# Mutating a nanobody against the HicA toxin

The starting design is a 121-residue nanobody that sits against HicA, the toxin of an Actinomycetes toxin-antitoxin system, using all three CDRs and part of its framework.

Target sequence: MNKDTKKVIKALEEQGFTCITNRRGHTHVSLDGVHVTWLAGSPSDHRSWKNAIAALRRAGFEWPR

Starting nanobody: QVQLVESGGALVQPGGSLRLSCAASGFTVSSYIMRWYRQAPGKEREWVAGINSGGGSTSYEDSVKGRFTISRDDARNTVYLQMNSLKPEDTAVYYCAKLSLDRYGVAYLYWGQGTQVTVSS

Modelled complex:
């Protein structure tokens, strides 16, 4: 898993999000069972990464800190 | 129409206590995730505490654990933040927020207008 993705997951957990990473390195992000987004283990597409961060921000995620 | 109205913000001395209220209308607070955020001058808004729907399990940011308590009064449709052992670094505008879904099912926070808390000696 990419080191930038690991930093985002840590910040999410510090901000009360639940992060569950599967064997393929994809992380499901939720708040109390409410789906927010998926994070890939390595951003292979800048648009996909930007879209995931935007979805997290709409749900209250502060990034970068 | 959904509305969140925060109140209870005040000037308080270090070590003091305050209880913030978030009166909700247009929805039932126990059916949604409710959160408190705060924003200090010149800083980004930060998560403080959350209360989940239904059974109401709670969560807190590390710096407020043991000092702040989020709670909910379902009969009054109101969320509270009890703040004890207040420190100058707790000075901020405090916002109540509801986790909502848009028409496509995508999650976002709906924000109140905020209430000012000032902790100074």
């Amino acid at each position: 898993m990419n080191k930038d993705t690991k930093k985002v997951i840590k910040a999410l957990e510090e901000q009360g999000f639940t992060c569950i990473t599967n064997r393929r390195g994809h992380t499901h992000v939720s708040l109390d069972g409410v789906h927010v987004t998926w994070l890939a283990g390595s951003p292979s597409d800048h648009r996909s990464w930007k879209n995931a961060i935007a979805a997290l921000r709409r749900a209250g995620f502060e990034w970068p800190r | 129409q959904v509305q969140l109205v925060e109140s209870g913000g005040a000037l308080v001395q270090p070590g003091g206590s305050l209880r913030l209220s978030c009166a909700a209308s247009g929805f039932t607070v126990s059916s949604y995730i409710m959160r408190w955020y705060r924003q200090a001058p010149g800083k980004e808004r930060e998560w403080v505490a959350g209360i989940n729907s239904g059974g109401g399990s709670t969560s807190y940011e590390d710096s407020v654990k043991g000092r702040f308590t989020i709670s909910r009064d379902d009969a009054r449709n109101t969320v509270y933040l009890q703040m004890n052992s207040l420190k100058p670094e707790d000075t901020a505008v405090y916002y109540c927020a509801k986790l909502s879904l848009d028409r496509y099912g995508v999650a976002y926070l709906y924000w109140g207008q905020g209430t000012q808390v000032t902790v100074s000696s």

Numbering is sequential along each chain, not an antibody scheme. CDR1 and CDR2 cover the target's Leu31, Asp32 and Val34, while CDR3 reaches from there to its Arg58, Ala59 and Gly60. In the framework, Trp47 rests on target Gln15 and Gly16, and Tyr37 hydrogen-bonds to the backbone of target Gly60.

All structures are computed, and each effect comes from comparing predicted interfaces rather than from measurement. Mutations are always in the binder and are made on the template, meaning the best design so far.

## 1. R35V

Arg35 in CDR1 hydrogen-bonds to the backbone of target Gln15 and lies against target Leu31. R35V is predicted to be strongly unfavorable for binding. No reliable pose emerges, probably because valine has neither arginine's reach nor its side-chain donors.

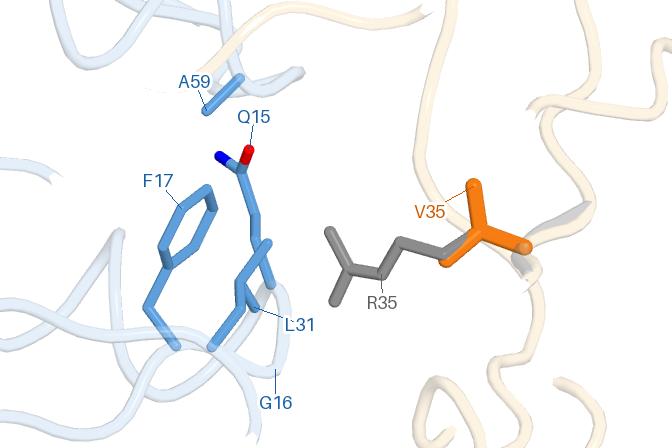
R35V overlaid on the template's pose, with the old side chain gray, the new one orange, and target residues including Gln15 and Leu31 blue. Here and below, any dashes link polar atoms that lie close in one sampled model; only those that persist from model to model count as bonds in the text.

## 2. N52F, S53D, L99Q

In CDR2, Asn52 touches target Asp32 and the Ser53 backbone hydrogen-bonds to it; in CDR3, Leu99 meets target Leu31 and Val34. With N52F, S53D and L99Q, the predicted outcome is a large decline, and the nanobody's placement is uncertain. Charge repulsion or lost hydrophobic packing could contribute, but the mutations cannot be separated.

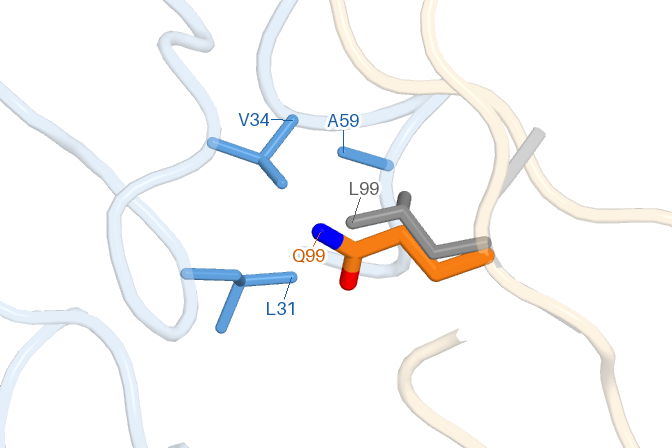
L99Q overlaid on the template's pose, near target Leu31, Val34 and Ala59.

## 3. A107P

Ala107 in CDR3 only grazes the target, around Val34 to Val36, Ala55, Arg58 and Ala59. The A107P variant is predicted to bind more strongly and becomes the template. Proline settles against target Val36, so its ring likely adds nonpolar contact and may also stiffen the loop.

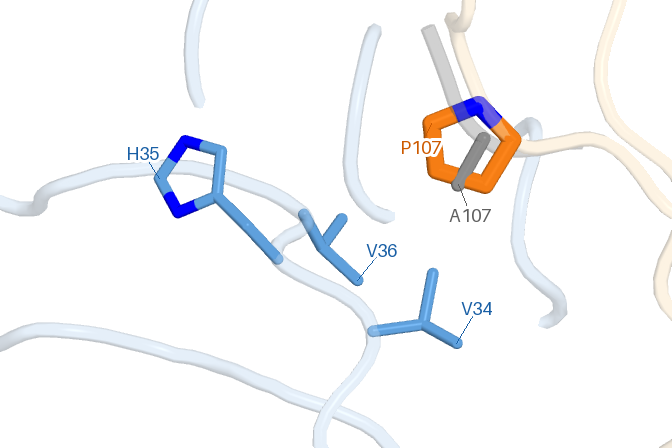
A107P beside target Val34, His35 and Val36.

## 4. P107E

P107E replaces that proline on target Val36, and the computed call is strongly unfavorable. No convincing complex forms, plausibly because a carboxylate is costly to bury against a nonpolar surface.

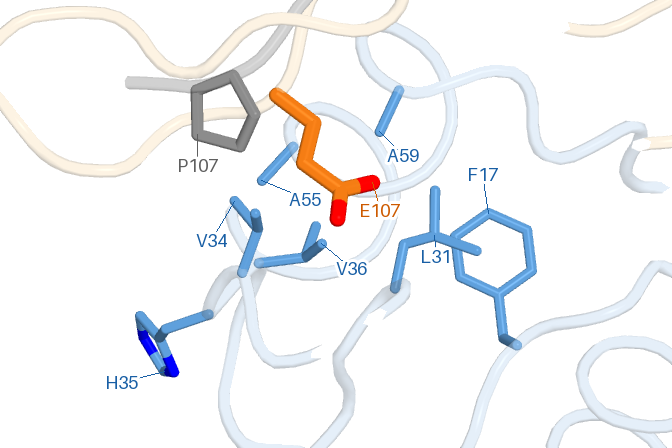
P107E overlaid on the template's pose, near target Val34, Val36 and Ala59.

## 5. L101F

Leu101 in CDR3 brushes target Val34. L101F is predicted to be unfavorable for binding. Phenylalanine actually makes fuller contact with that valine, so the contacts do not explain the decline.

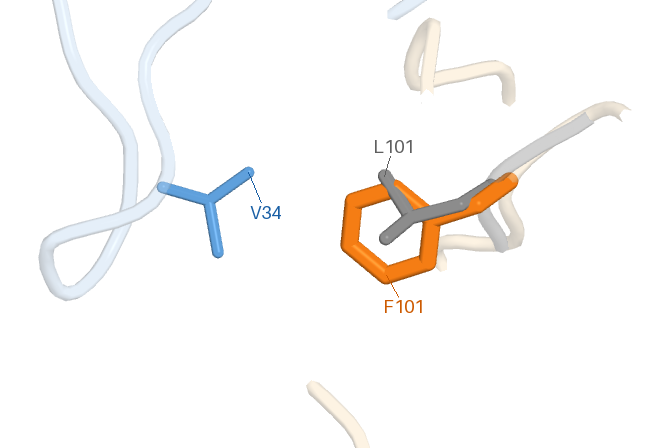
L101F beside target Val34.

## 6. N52M, S53F, L101I

Asn52 rests on target Asp32, Ser53 has no lasting contact in this template, and Leu101 skims target Val34. After N52M, S53F and L101I, the expected outcome is a steep decline. The pose is unresolved; crowding in CDR2 is one possible cause.

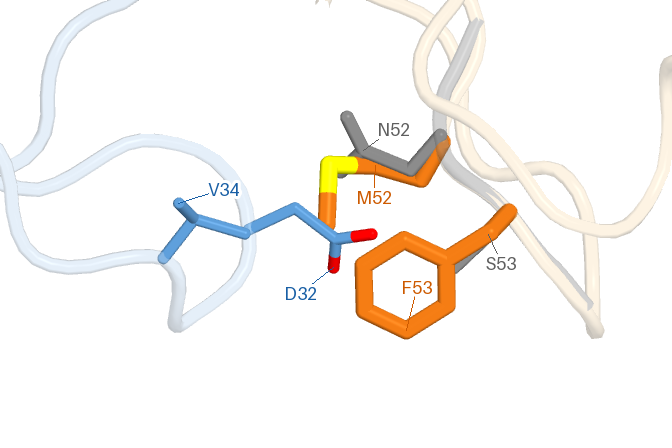
N52M and S53F overlaid on the template's pose, near target Asp32 and Val34.

## 7. V106E

Val106 in CDR3 lightly touches target Arg58. The V106E variant is predicted to bind less strongly than the template. Glutamate only grazes target Val36 and Arg58, forming no salt bridge, so it may lose hydration for little return.

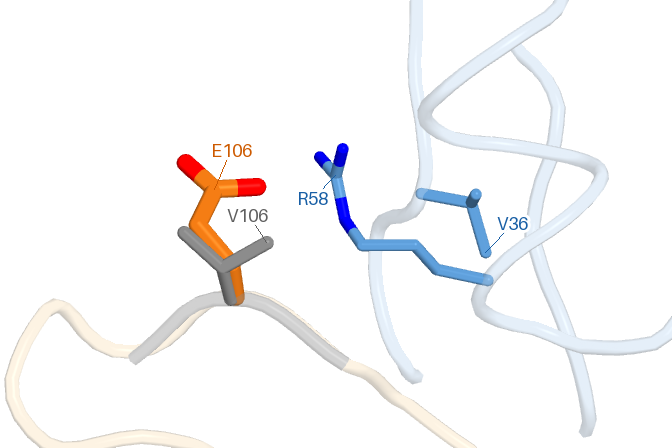
V106E beside target Val36 and Arg58.

## 8. R35W, N52Y, S53P

R35W, N52Y and S53P replace the arginine at target Gln15 and Leu31, the asparagine on target Asp32, and the unengaged serine. The modelled call is very unfavorable, with no dependable pose. The aromatics may not fit, or proline may distort CDR2.

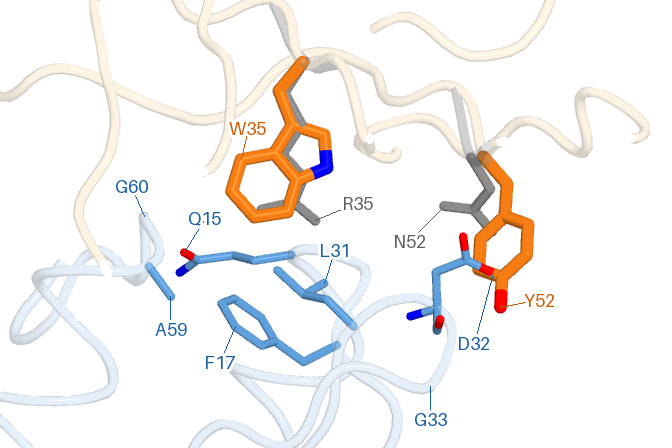
R35W and N52Y overlaid on the template's pose, near target Gln15, Leu31 and Asp32.

## 9. L109F

Leu109 in CDR3 hydrogen-bonds backbone to backbone with target Arg58 and lies over target Ala59 and Gly60. L109F is computed to be highly unfavorable for binding. The nanobody finds no clear seat, suggesting that a rigid ring disrupts this close approach of the backbones.

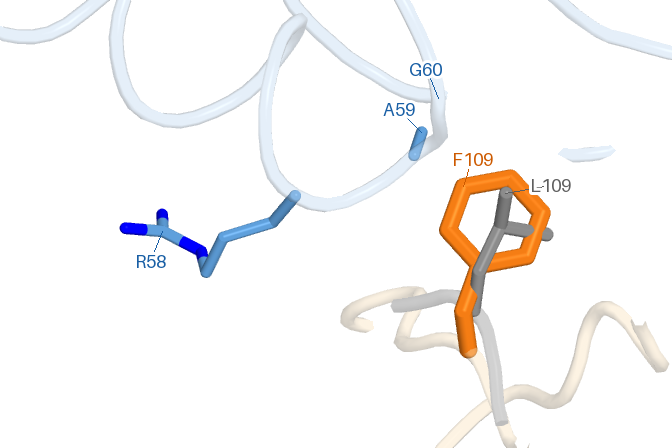
L109F overlaid on the template's pose, near target Arg58, Ala59 and Gly60.

## 10. S53N

Ser53, still without a steady partner, is mutated alone: S53N. The predicted outcome is a large decline. Asparagine gains no stable contact, while binder Ile33 loses target Leu31 and binder Leu99 loses target Ala59. A larger residue here may shift how the whole nanobody sits.

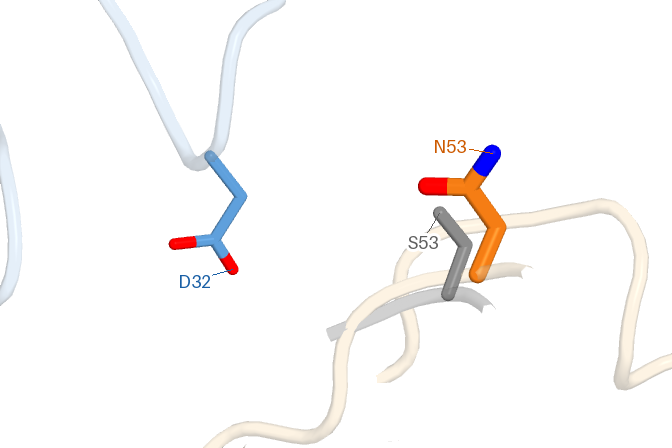
S53N beside target Asp32.

## 11. I33M, L101K, Y108I

Ile33 in CDR1 covers target Leu31, Asp32 and Val34; in CDR3, Leu101 grazes target Val34 and Tyr108 leans on target Arg58. The I33M, L101K, Y108I variant is expected to bind far less strongly. Its pose is too uncertain to show which mutation is responsible.

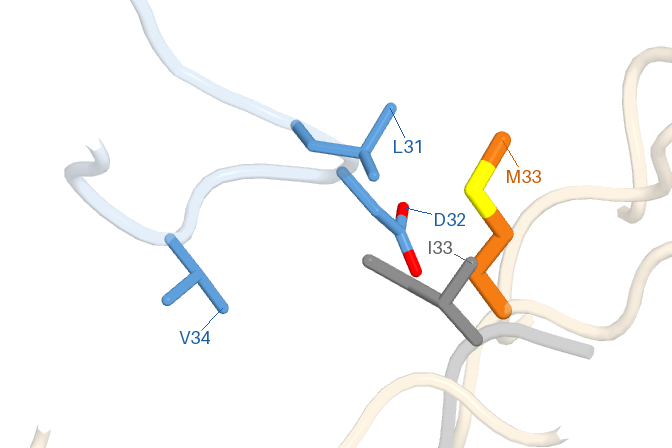
I33M beside target Leu31, Asp32 and Val34.

## 12. I33W

I33W enlarges the residue covering target Leu31, Asp32 and Val34, and the computed call is strongly unfavorable. Tryptophan still meets the leucine and aspartate but loses the valine. It is probably too bulky to seat well.

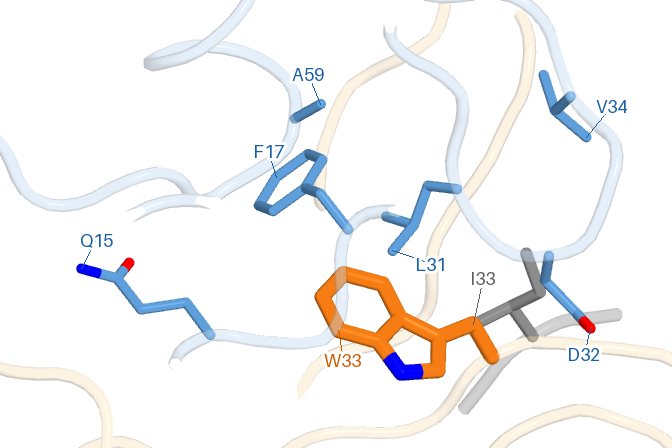
I33W among target residues including Leu31, Asp32 and Val34.

## 13. L109P

Leu109 pairs with the backbone of target Arg58 and covers target Ala59 and Gly60. L109P is predicted to be very unfavorable, and no trustworthy pose results. Proline lacks an amide hydrogen and restricts the backbone, either of which could break that pairing.

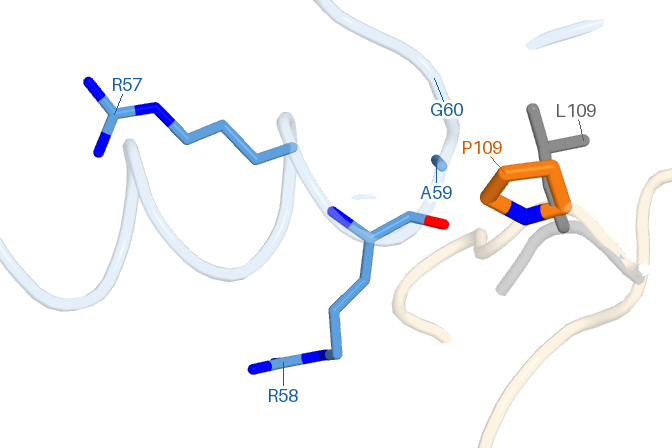
L109P overlaid on the template's pose, near target Arg58, Ala59 and Gly60.

## 14. R35D, L99W, V106E

Arg35 engages target Gln15 and Leu31, Leu99 sits on target Leu31, Val34 and Ala59, and Val106 brushes target Arg58. With R35D, L99W and V106E, predicted binding drops sharply and the pose is undefined. V106E alone costs less, so the other mutations likely add harm; aspartate, for instance, cannot donate to a backbone carbonyl as arginine can.

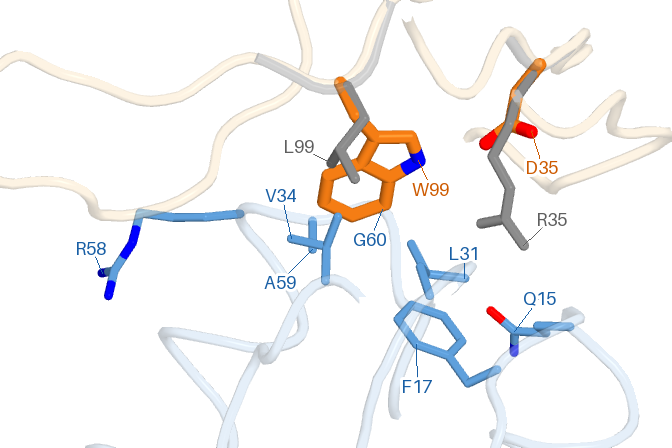
L99W and R35D overlaid on the template's pose, near target Gln15, Leu31 and Val34.

## 15. I33K, R35D, L99W

Ile33, Arg35 and Leu99 all converge on target Leu31. The I33K, R35D, L99W variant is modelled to bind much less strongly, with no settled placement. Together, the new charges and bulk probably spoil the packing around that leucine.

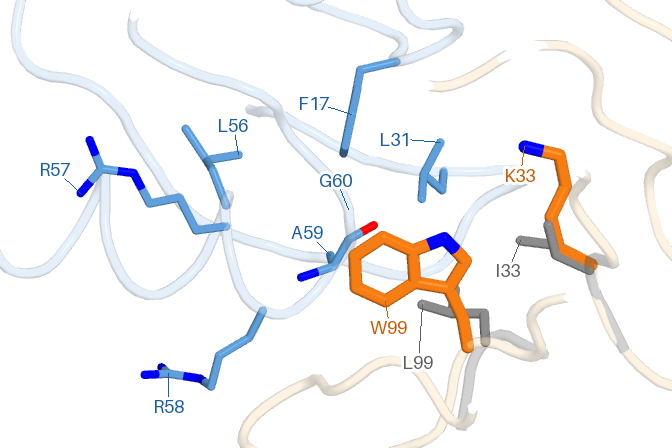
I33K and L99W overlaid on the template's pose, near target Phe17, Leu31 and Ala59.

## 16. N52V, S53R, V106K

N52V, S53R and V106K alter the contact with target Asp32, the free serine beside it, and the light touch on target Arg58. The predicted call is strongly unfavorable, and the pose is unreliable. Any attraction between the new arginine and the target's aspartate seems insufficient to offset the combined disruption.

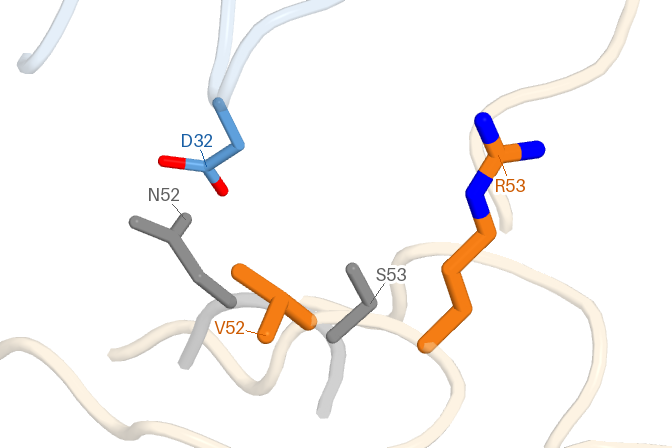
N52V and S53R beside target Asp32.

## 17. Y108E

Tyr108 lies against target Arg58. Y108E is predicted to be unfavorable for binding. Glutamate does form a salt bridge with that arginine, but the ion pair may be worth less than the broad contact of an aromatic ring.

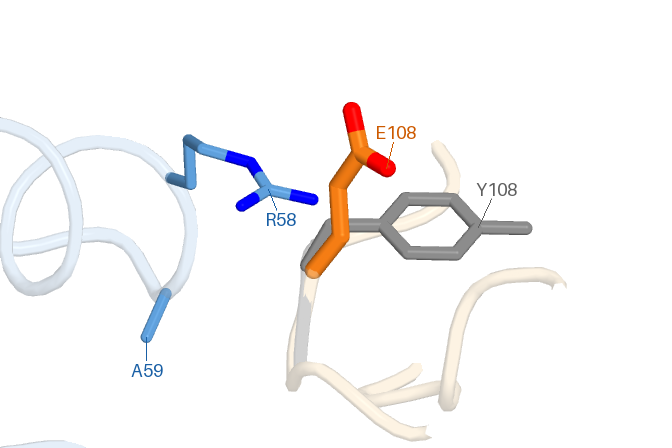
Y108E beside target Arg58 and Ala59.

## 18. Y32N, I33L, V106Y

Tyr32 in CDR1 has no consistent contact, Ile33 covers target Leu31, Asp32 and Val34, and Val106 skims target Arg58. With Y32N, I33L and V106Y, the predicted outcome is a large improvement, and all three join A107P in the template.

Asn32 just reaches target Asp32, Leu33 keeps target Leu31 and Asp32 but not Val34, and Tyr106 has no regular partner. Binder Leu99 also loses target Ala59. These contacts do not explain the gain. The loops may sit more comfortably, but no single mutation can be credited.

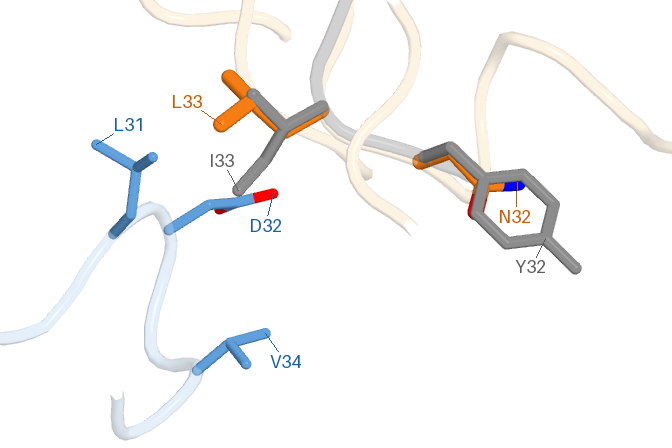
I33L and Y32N beside target Leu31, Asp32 and Val34.

## 19. S53G

Ser53 now hydrogen-bonds to target Asp32 through both backbone and side chain. The S53G variant is predicted to bind about as strongly as the template, so serine stays. Glycine retains the backbone bond, suggesting that small size matters more here than the hydroxyl.

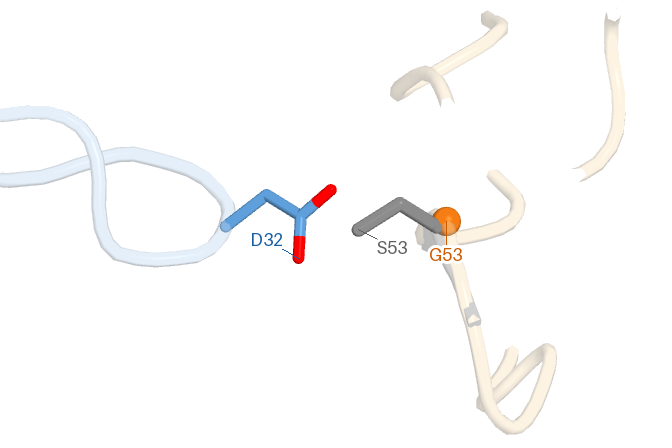
S53G beside target Asp32.

## What this target wants

The best design carries Y32N, I33L, V106Y and A107P. Its interface is confidently modelled, and it is predicted to bind far better than the start.

Final sequence: QVQLVESGGALVQPGGSLRLSCAASGFTVSSNLMRWYRQAPGKEREWVAGINSGGGSTSYEDSVKGRFTISRDDARNTVYLQMNSLKPEDTAVYYCAKLSLDRYGYPYLYWGQGTQVTVSS

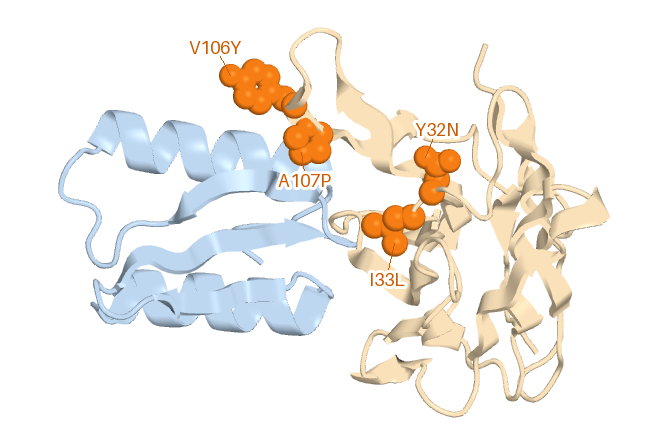
The final complex, with the target pale blue, the binder pale orange, and side chains that differ from the start as orange spheres.

The predictions favor moderately sized aliphatic side chains over the target's Leu31, Val34 and Val36, supplied by binder Leu33, Leu99 and Pro107. They favor keeping Arg35, which bonds to the backbone of target Gln15 and Gly16, and Asn52 with a small residue at 53 facing target Asp32, although position 52 is never varied alone. Along target Arg58 to Gly60, they prefer aromatic Tyr108 and Leu109 with its backbone hydrogen bond. Framework Tyr37 and Trp47 complete the interface but are untested.

The same predictions argue against aromatic bulk at binder positions 33, 101 and 109, anything larger than serine at 53, proline at 109, and glutamate at 106 to 108, even with a target arginine nearby.